# Reading an antibody interface on a colicin E3-like ribonuclease domain protein

Target, the colicin E3-like ribonuclease domain-containing protein from Pseudomonas: MALLGRTPGGVLAGAKGVLPGNQTVAEFEKSLSRMPPGERVAQIKEAANNFSAAYGFTKDGKLSKLNGRDVYKGQDGNLYALDTQHGRFEVVSSKNGKHIGEVDFNLQKTKPSDKSGGHDLRLK

Starting antibody Fv, heavy and light variable domains: VH: QVQLQQSGAELVKPGASVKISCKASGYISDFSWINWVKQRPGKGLEWIGQILPLVGLANYNGKFKGKATLTADKSSSTAYMQFSSLTSEDSAVYFCARNEELAIFYFEYWGQGTTLTVSS VL: DIQMTQTTSSLSASLGDRVSISCRASQDISDELNWYQQKPDGTVKLLIHYASDLQSGVPSRFSGSGFGTDYSLTITNLEQEDIATYFCQQDSVQPFTFGAGTKLEIK

Here is the predicted structure of the unmutated complex.
Amino acid sequence: MALLGRTPGGVLAGAKGVLPGNQTVAEFEKSLSRMPPGERVAQIKEAANNFSAAYGFTKDGKLSKLNGRDVYKGQDGNLYALDTQHGRFEVVSSKNGKHIGEVDFNLQKTKPSDKSGGHDLRLK
Amino acid sequence: QVQLQQSGAELVKPGASVKISCKASGYISDFSWINWVKQRPGKGLEWIGQILPLVGLANYNGKFKGKATLTADKSSSTAYMQFSSLTSEDSAVYFCARNEELAIFYFEYWGQGTTLTVSS
Amino acid sequence: DIQMTQTTSSLSASLGDRVSISCRASQDISDELNWYQQKPDGTVKLLIHYASDLQSGVPSRFSGSGFGTDYSLTITNLEQEDIATYFCQQDSVQPFTFGAGTKLEIK
Repeated sequence: MALLGRTPGGVLAGAKGVLPGNQTVAEFEKSLSRMPPGERVAQIKEAANNFSAAYGFTKDGKLSKLNGRDVYKGQDGNLYALDTQHGRFEVVSSKNGKHIGEVDFNLQKTKPSDKSGGHDLRLK
Repeated sequence: QVQLQQSGAELVKPGASVKISCKASGYISDFSWINWVKQRPGKGLEWIGQILPLVGLANYNGKFKGKATLTADKSSSTAYMQFSSLTSEDSAVYFCARNEELAIFYFEYWGQGTTLTVSS
Repeated sequence: DIQMTQTTSSLSASLGDRVSISCRASQDISDELNWYQQKPDGTVKLLIHYASDLQSGVPSRFSGSGFGTDYSLTITNLEQEDIATYFCQQDSVQPFTFGAGTKLEIK
């Protein structure tokens, strides 16, 4: 059984085990701006992998192929499309594919919904 | 039915610490935020921050970072907010409020409020 | 941070009236605007989310409207139980922010 990034008998360590070196989200995002694009994408994908394990998200292979980017299904039923430039998720309704907003790796809402359709996902 | 019960009123001196509790009863998603809100008399409401009890993840309004500490005990369905180095500006009513689900950002359930008075 | 402005701090009306409470955001919040009611005893209740979506159990005489930066809450057929303070709140981006409130009184 996989551990959810907890220490025994203690308060859960926020983003522990998700970000390299137990960085804060702010530190991680700052470090990304200093990386070559290939390293940045690799670091973001690794963090998203650890995020999905920590928070019980599941990568959706069909939706990922359909949209040309990594798409996760959250335990809340919403879709989380990985932004490999900024290290965030675009949150999208699984019901209609419309953008709800953007969250960082602490699940803080960082941008409103984009009604232009530019962040919507194809569901079929 | 979801209910949020907060601990009772506190009267404390400047420089003290205090810990306010918020206990949930009824069914609510294990993966939803508990938020904290400050209300001073005759003033608006201020969002302090949020905690996700299942994993202990807390996010803060920068204005309150270093002033408030959010924790949770999943086994008792109780969230806590602790203040340090209290001043008269911390005198307020404090609410806990809970989102229905992770990606629902409005506050559907509210506690009754806890009055904190900081008086020399 | 997004500033939320409710320019009217108090509003006086008669039973049966129609009243509107305004709320302005300092930037476009894409309809991500909520309305809360705080009764005189201090209890808080969500009325409307996403600018116009009425919460279950809230009377249909409450409605929300608006777009971009400008929003309003409308109460028709005003009743005694509607005596309260009304707050708007944006949930477009953290930190979430509230208006200063509009107190509704019955004359």

Every structure and every verdict below comes from computation, not from a binding measurement. Residue numbers count straight along each chain as shown.

## CDR-H2 and the light chain's lysine contacts

Round 1. What happens when heavy Leu52 to Met is paired with light Glu32 to Arg? Heavy Leu52, in CDR-H2, only grazes the target's Leu107. Light Glu32, in CDR-L1, does much more: it forms a salt bridge with the target's Lys109, packs against Pro112, and hydrogen-bonds to both the side chain and the backbone of Ser113.

Result: the pair is predicted to destabilize the complex, so the starting design remains the current lead. The model finds no reliable placement for either new side chain. A likely factor is charge, since Arg brings a positive group to a spot beside a lysine, but the two substitutions are not separated.

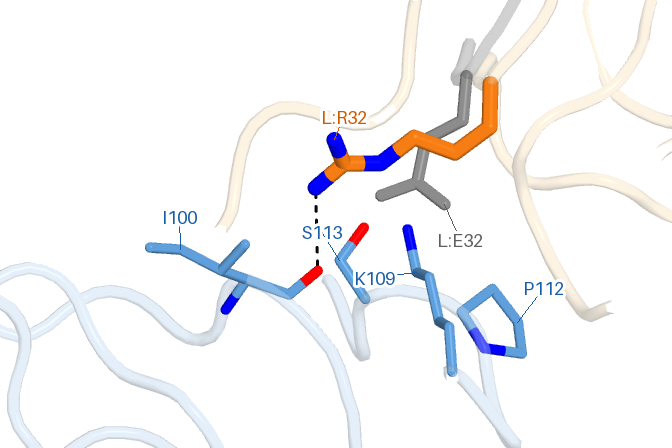
Light Glu32 to Arg, with the old side chain in gray, the new one in orange and the target's Ile100, Lys109, Pro112 and Ser113 in blue. Only one of the repeated predictions is pictured each time, with dashes for its possible hydrogen bonds; the text goes by what most predictions agree on, which may be fewer bonds.

Round 2. Can a larger aromatic ring replace the one in CDR-L2? Light Tyr50 to Trp is the only substitution, and the tyrosine packs on the target's Lys115.

Result: the change is predicted to be harmless, with no real difference from the current lead, which is kept. Trp50 holds no lasting contact with the target, so the tyrosine's packing on Lys115 probably contributes little by itself.

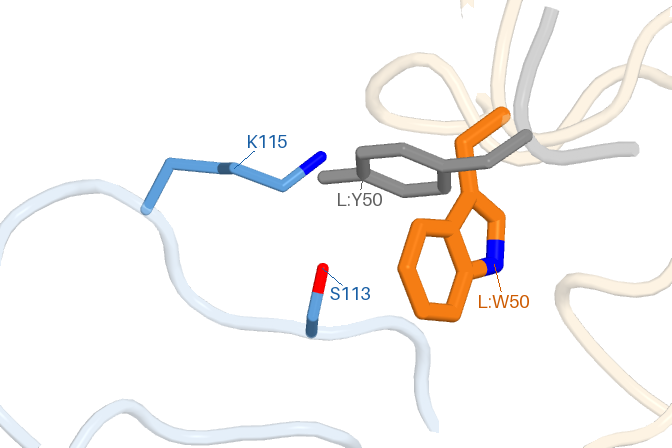
Light Tyr50 to Trp, shown with the target's Ser113 and Lys115.

## Heavy-chain loops over the target's aromatic and leucine side chains

Round 3. How does the interface respond to three nonpolar replacements at once: heavy Val55 to Leu, heavy Leu102 to Met and light Ser92 to Val? Val55 (CDR-H2) packs on the target's Tyr55, Leu102 (CDR-H3) packs on Asp76 and Leu107, and Ser92 (CDR-L3) lightly touches Lys109, Lys111 and Pro112.

Result: the trio performs about as well in silico as the current lead, which does not change. Leu55 keeps Tyr55, Met102 adds Phe57, and Val92 settles on Pro112. The binding pose also shifts, and heavy Phe31 trades Phe57 for Gln75. Similar nonpolar side chains seem interchangeable here, although gains and losses could be cancelling out.

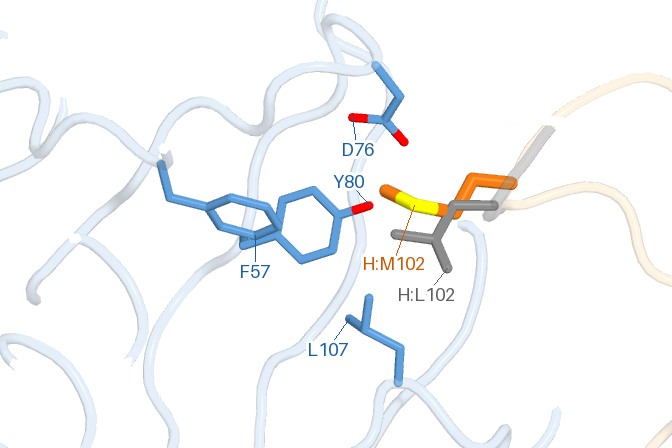
Heavy Leu102 to Met, shown with the target's Phe57, Asp76, Tyr80 and Leu107.

Round 4. Does CDR-H1 need its tryptophan, or will a smaller aromatic do? Heavy Trp33 to Tyr is tested alone. The tryptophan packs on the target's Leu107.

Result: Tyr33 underperforms in silico, and the current lead stands. The model no longer settles on a trustworthy pose. Tyrosine offers less nonpolar surface to a leucine, which may be why it falls short.

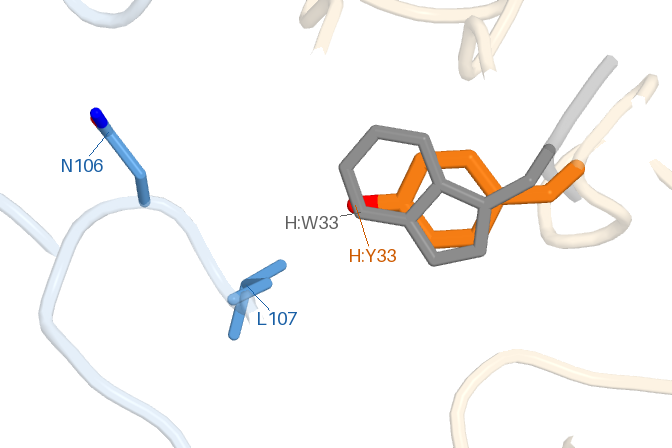
Heavy Trp33 to Tyr, shown with the target's Asn106 and Leu107.

Round 5. What if heavy Phe31 to His, heavy Ala103 to Pro and light Asp31 to Glu are made together? Phe31 (CDR-H1) packs on the target's Tyr55 and Phe57. Ala103 (CDR-H3) makes slight contact with Asp76, Asn78 and Val91. Light Asp31 (CDR-L1) has a salt bridge with Lys115.

Result: this set is predicted to be neutral, and the current lead is retained. His31 moves to Gln75 and Asp76, Pro103 packs on Asn78, Val91 and Ile100, and Glu31 preserves the salt bridge, while heavy Leu102 loses Leu107. Glutamate's matching charge explains the surviving salt bridge; the overall balance cannot be divided among the three.

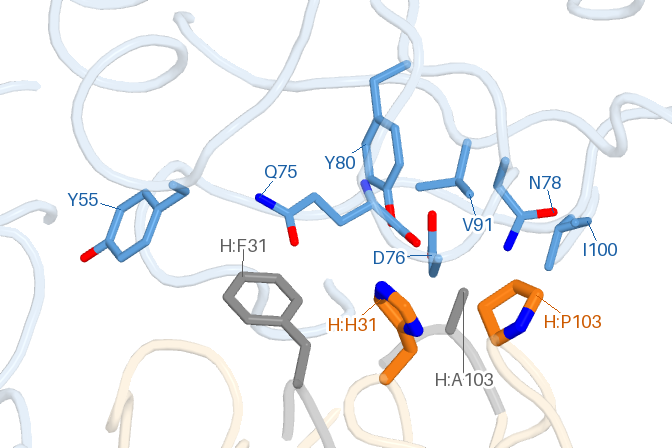
Heavy Phe31 to His and heavy Ala103 to Pro, shown with the target's Tyr55, Gln75, Asp76, Asn78, Tyr80, Val91 and Ile100.

## Light-chain loops along the target's 108 to 115 stretch

Round 6. How much does the salt bridge to Lys115 matter? Light Asp31 to Gln removes the negative charge that makes it, and nothing else is altered.

Result: the substitution is predicted to be harmless, so the current lead carries on. Gln31 has no steady contact with the target, and heavy Phe31 picks up Gln75. The salt bridge may add little because a charged pair at an interface must also give up its water.

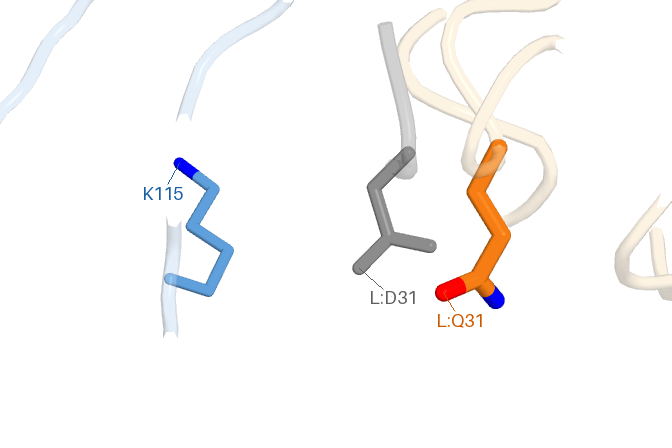
Light Asp31 to Gln, shown with the target's Lys115.

Round 7. Can three loops change together, through heavy Gly56 to Pro, light Tyr50 to Ile and light Ser92 to Asn? Gly56, in CDR-H2, has no steady target contact. Tyr50 packs on the target's Lys115, and Ser92 brushes Lys109, Lys111 and Pro112.

Result: the combination is predicted to be harmful, and the current lead is unchanged. No dependable pose emerges, so the contacts cannot show which substitution is responsible.

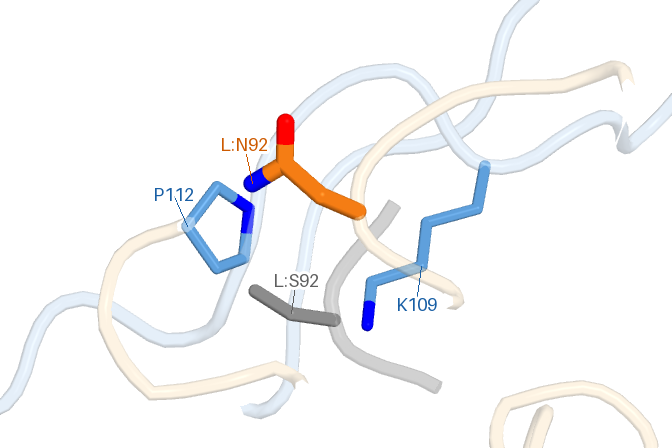
Light Ser92 to Asn, shown with the target's Lys109 and Pro112.

Round 8. Is a long side chain useful at light position 94 in CDR-L3? Gln94 to Ser shortens it. The glutamine packs on the target's Gln108, and its backbone hydrogen-bonds to the backbone of Lys109.

Result: Ser94 strongly outperforms the current lead in silico and becomes the new one. The backbone bond to Lys109 survives, while the packing on Gln108 goes. Elsewhere, light Phe96 gains Lys109 and heavy Phe31 exchanges Phe57 for Gln75. A smaller side chain may simply fit better here, though the contacts alone do not account for so large a gain.

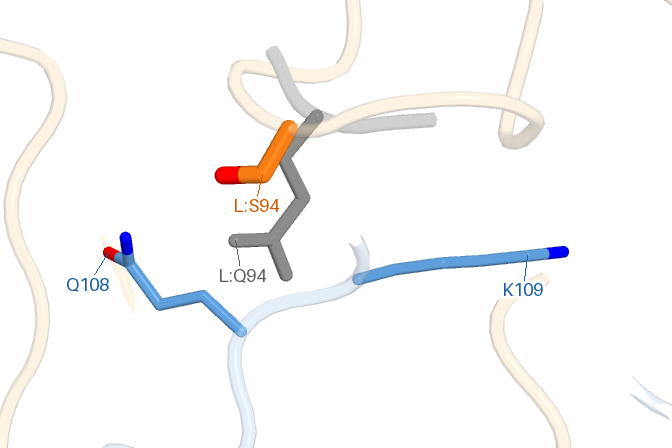
Light Gln94 to Ser, shown with the target's Gln108 and Lys109.

## Both chains around Lys109

Round 9. With Ser94 in place, what do heavy Gly56 to Met, heavy Asn59 to His and light Glu32 to Val do? Gly56 barely reaches the target's Val11 and Leu12. Asn59, also in CDR-H2, hydrogen-bonds to the side chain and backbone of Asn106 and packs on Gln108. Glu32 still has its salt bridge to Lys109, its packing on Pro112 and its hydrogen bonds to Ser113.

Result: the trio is predicted to destabilize the complex severely, and the Ser94 design stays in the lead. Met56 gains Gly10 and backbone bonds to Val11 and Leu12, and CDR-H3 gains contacts too. But His59 loses the bond to Asn106's side chain, Val32 keeps only Pro112, and light Ser94 and Phe96 both let go of Lys109. Lost polar contacts probably outweigh the gains, with no single culprit identified.

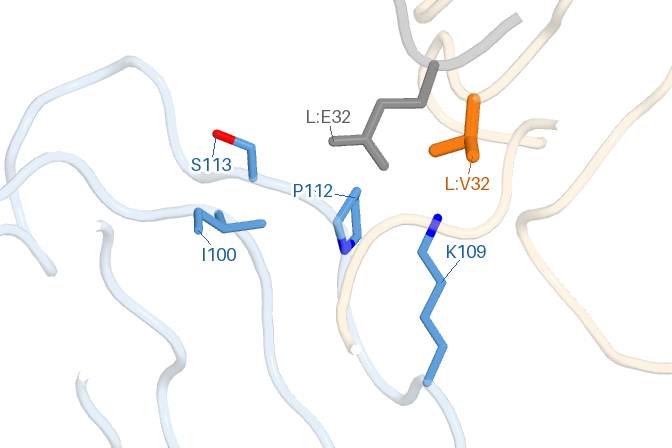
Light Glu32 to Val, shown with the target's Ile100, Lys109, Pro112 and Ser113.

Round 10. Do larger nonpolar side chains suit CDR-H3 and CDR-L3? Heavy Phe105 to Trp and light Val93 to Ile are combined. Phe105 packs on the target's Lys109, and Val93 on Thr110.

Result: the pair is predicted to stabilize the complex, and both substitutions join the current lead. Trp105 keeps Lys109 and adds Ile100, Ile93 keeps Thr110 and adds Pro112, and heavy Phe31 regains Phe57. The extra nonpolar surface is a plausible reason, but the pair shares the credit.

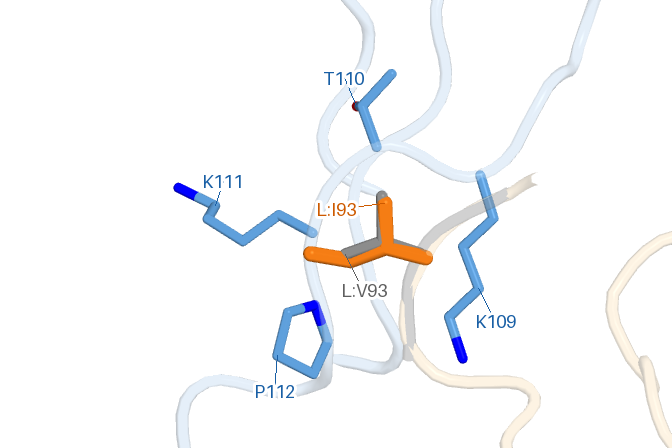
Light Val93 to Ile, shown with the target's Lys109, Thr110, Lys111 and Pro112.

Round 11. Can CDR-L1 manage without both of its acids? Light Asp31 to Asn and light Glu32 to Leu remove the salt bridges to the target's Lys115 and Lys109, along with Glu32's hydrogen bonds to Ser113.

Result: the double substitution is predicted to be very harmful, and the current lead holds. Asn31 has no steady contact, Leu32 retains only Pro112, and the pose shifts. Losing charge and polarity beside lysines is a likely contributor. Gln31 was harmless alone in an earlier lead, which casts more suspicion on Leu32 or on the combination.

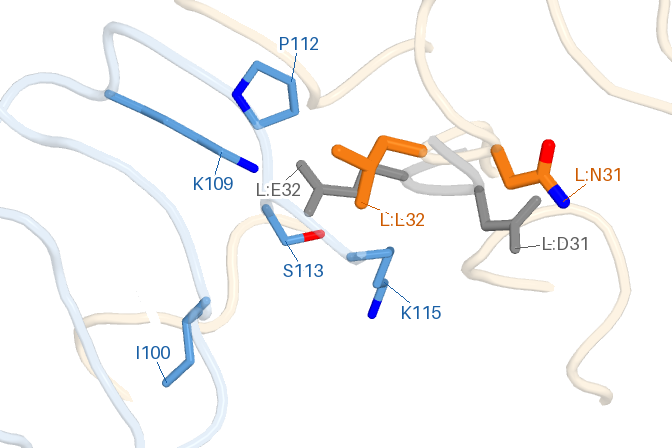
Light Glu32 to Leu and light Asp31 to Asn, shown with the target's Ile100, Lys109, Pro112, Ser113 and Lys115.

## The tip of CDR-H3 and the loops beside it

Round 12. Can heavy Ala103 make more of its position? Ala103 to Met is tried alone. The alanine lies close to the target's Asp76, Asn78, Tyr80, Val91 and Ile100 but scarcely engages them.

Result: Met103 is predicted to be neutral, so the current lead keeps Ala103. The longer side chain packs on Tyr80, Val91 and Val103, and heavy Leu57 gains Gly14. These added contacts bring no predicted advantage, and the model does not show why.

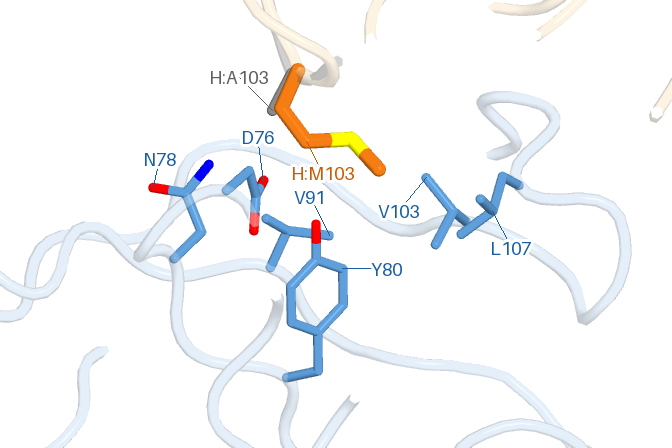
Heavy Ala103 to Met, shown with the target's Asp76, Asn78, Tyr80, Val91, Val103 and Leu107.

Round 13. What if the same Ala103 to Met comes with light Glu32 to Ser and light Ser92 to Ala? Glu32 has its full set of contacts with the target's Lys109, Pro112 and Ser113, while Ser92 only skims Lys109, Lys111 and Pro112.

Result: the trio outperforms the current lead in silico, and all three substitutions are carried forward. Met103 packs as before, Ser32 barely meets Lys109 and Pro112, and Ala92 packs on Pro112. The pose shifts: light Asp31 adds packing on Lys115, while light Tyr50 loses a hydrogen bond there and heavy Leu57 loses Leu107. Since Met103 alone is neutral, the light-chain changes or the combination probably matter more.

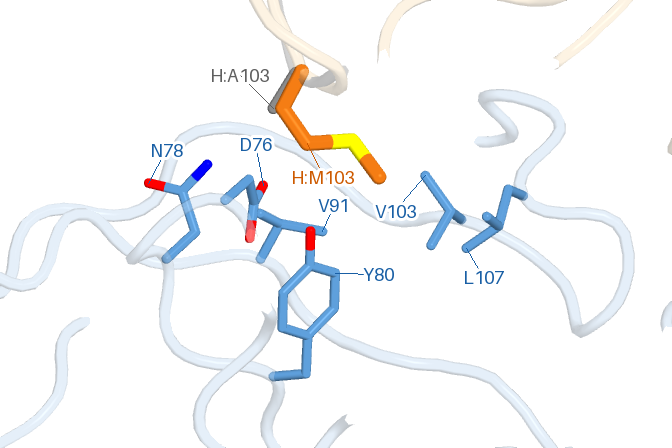
Heavy Ala103 to Met in the combined substitution, shown with the target's Asp76, Asn78, Tyr80, Val91, Val103 and Leu107.

Round 14. Would tyrosines serve at three heavy positions, with Leu57, Asn59 and Trp105 all changed to Tyr? Leu57 packs on the target's Tyr55 and Asn106. Asn59 hydrogen-bonds to Asn106 and packs on Gln108. Trp105 packs on Ile100 and Lys109.

Result: the triple substitution is predicted to destabilize the complex greatly, and the current lead survives. Tyr57 loses Asn106, Tyr59 packs on Asn106 and Gln108 without the hydrogen bonds, and Tyr105 bonds to Leu107's backbone but loses Ile100. New polar contacts to Gln108 do not compensate. Swapping a compact amide for a bulky ring at 59 may contribute, but the three are not separated.

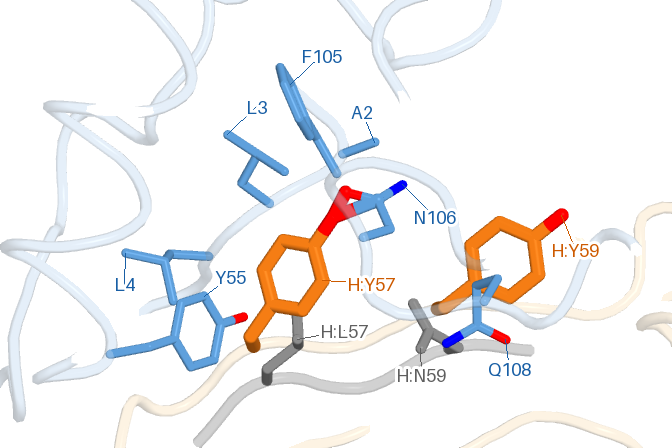
Heavy Leu57 to Tyr and heavy Asn59 to Tyr, shown with the target's Ala2, Leu3, Leu4, Tyr55, Phe105, Asn106 and Gln108.

## The complete interface

The best design overall is the round 13 lead. It carries heavy Ala103 to Met and Phe105 to Trp, with light Glu32 to Ser, Ser92 to Ala, Val93 to Ile and Gln94 to Ser, and is predicted to be far better than the start.

Final design, heavy and light variable domains: VH: QVQLQQSGAELVKPGASVKISCKASGYISDFSWINWVKQRPGKGLEWIGQILPLVGLANYNGKFKGKATLTADKSSSTAYMQFSSLTSEDSAVYFCARNEELMIWYFEYWGQGTTLTVSS VL: DIQMTQTTSSLSASLGDRVSISCRASQDISDSLNWYQQKPDGTVKLLIHYASDLQSGVPSRFSGSGFGTDYSLTITNLEQEDIATYFCQQDAISPFTFGAGTKLEIK

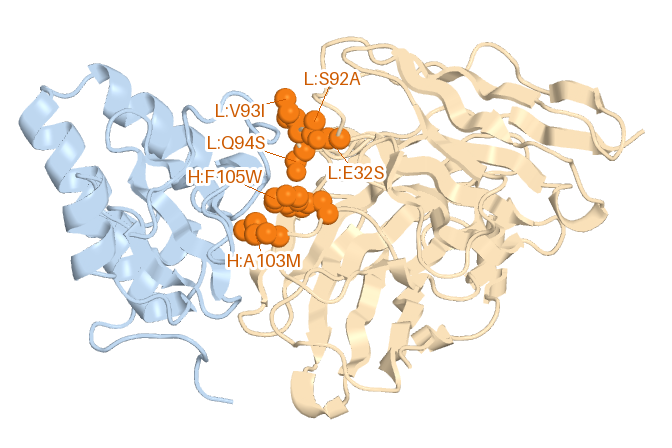
The whole final complex, with the target in pale blue, the binder in pale orange and the side chains that differ from the start as orange spheres.

## What this target wants from a binder

The clearest predictions come from single substitutions. They favor Trp at heavy 33, against the target's Leu107, and a short Ser at light 94, where the backbone bond to Lys109 can persist.

Other preferences rest on combinations. Trp at heavy 105 suits Ile100 and Lys109, and Ile at light 93 suits Thr110. Small, nonpolar Ala at light 92 suits Pro112. At heavy 57 and 59, the predictions favor keeping Leu and Asn, the latter for its hydrogen bonds to Asn106. Heavy 103 tolerates Met or Pro near Val91, but filling that space is no guarantee of improvement.

At light 32, small polar Ser appears in a favored set, while Arg, Val and Leu appear only in unfavorable ones. The original salt bridge is therefore not essential, but a positive or greasy replacement looks risky. At light 31, an acid can pair with Lys115, yet neutral Gln is also tolerated. Light 50 accepts Tyr or Trp, whereas Ile appears only in a losing set. Pro and Met at heavy 56 likewise occur only in losing sets, so keeping Gly is the cautious choice.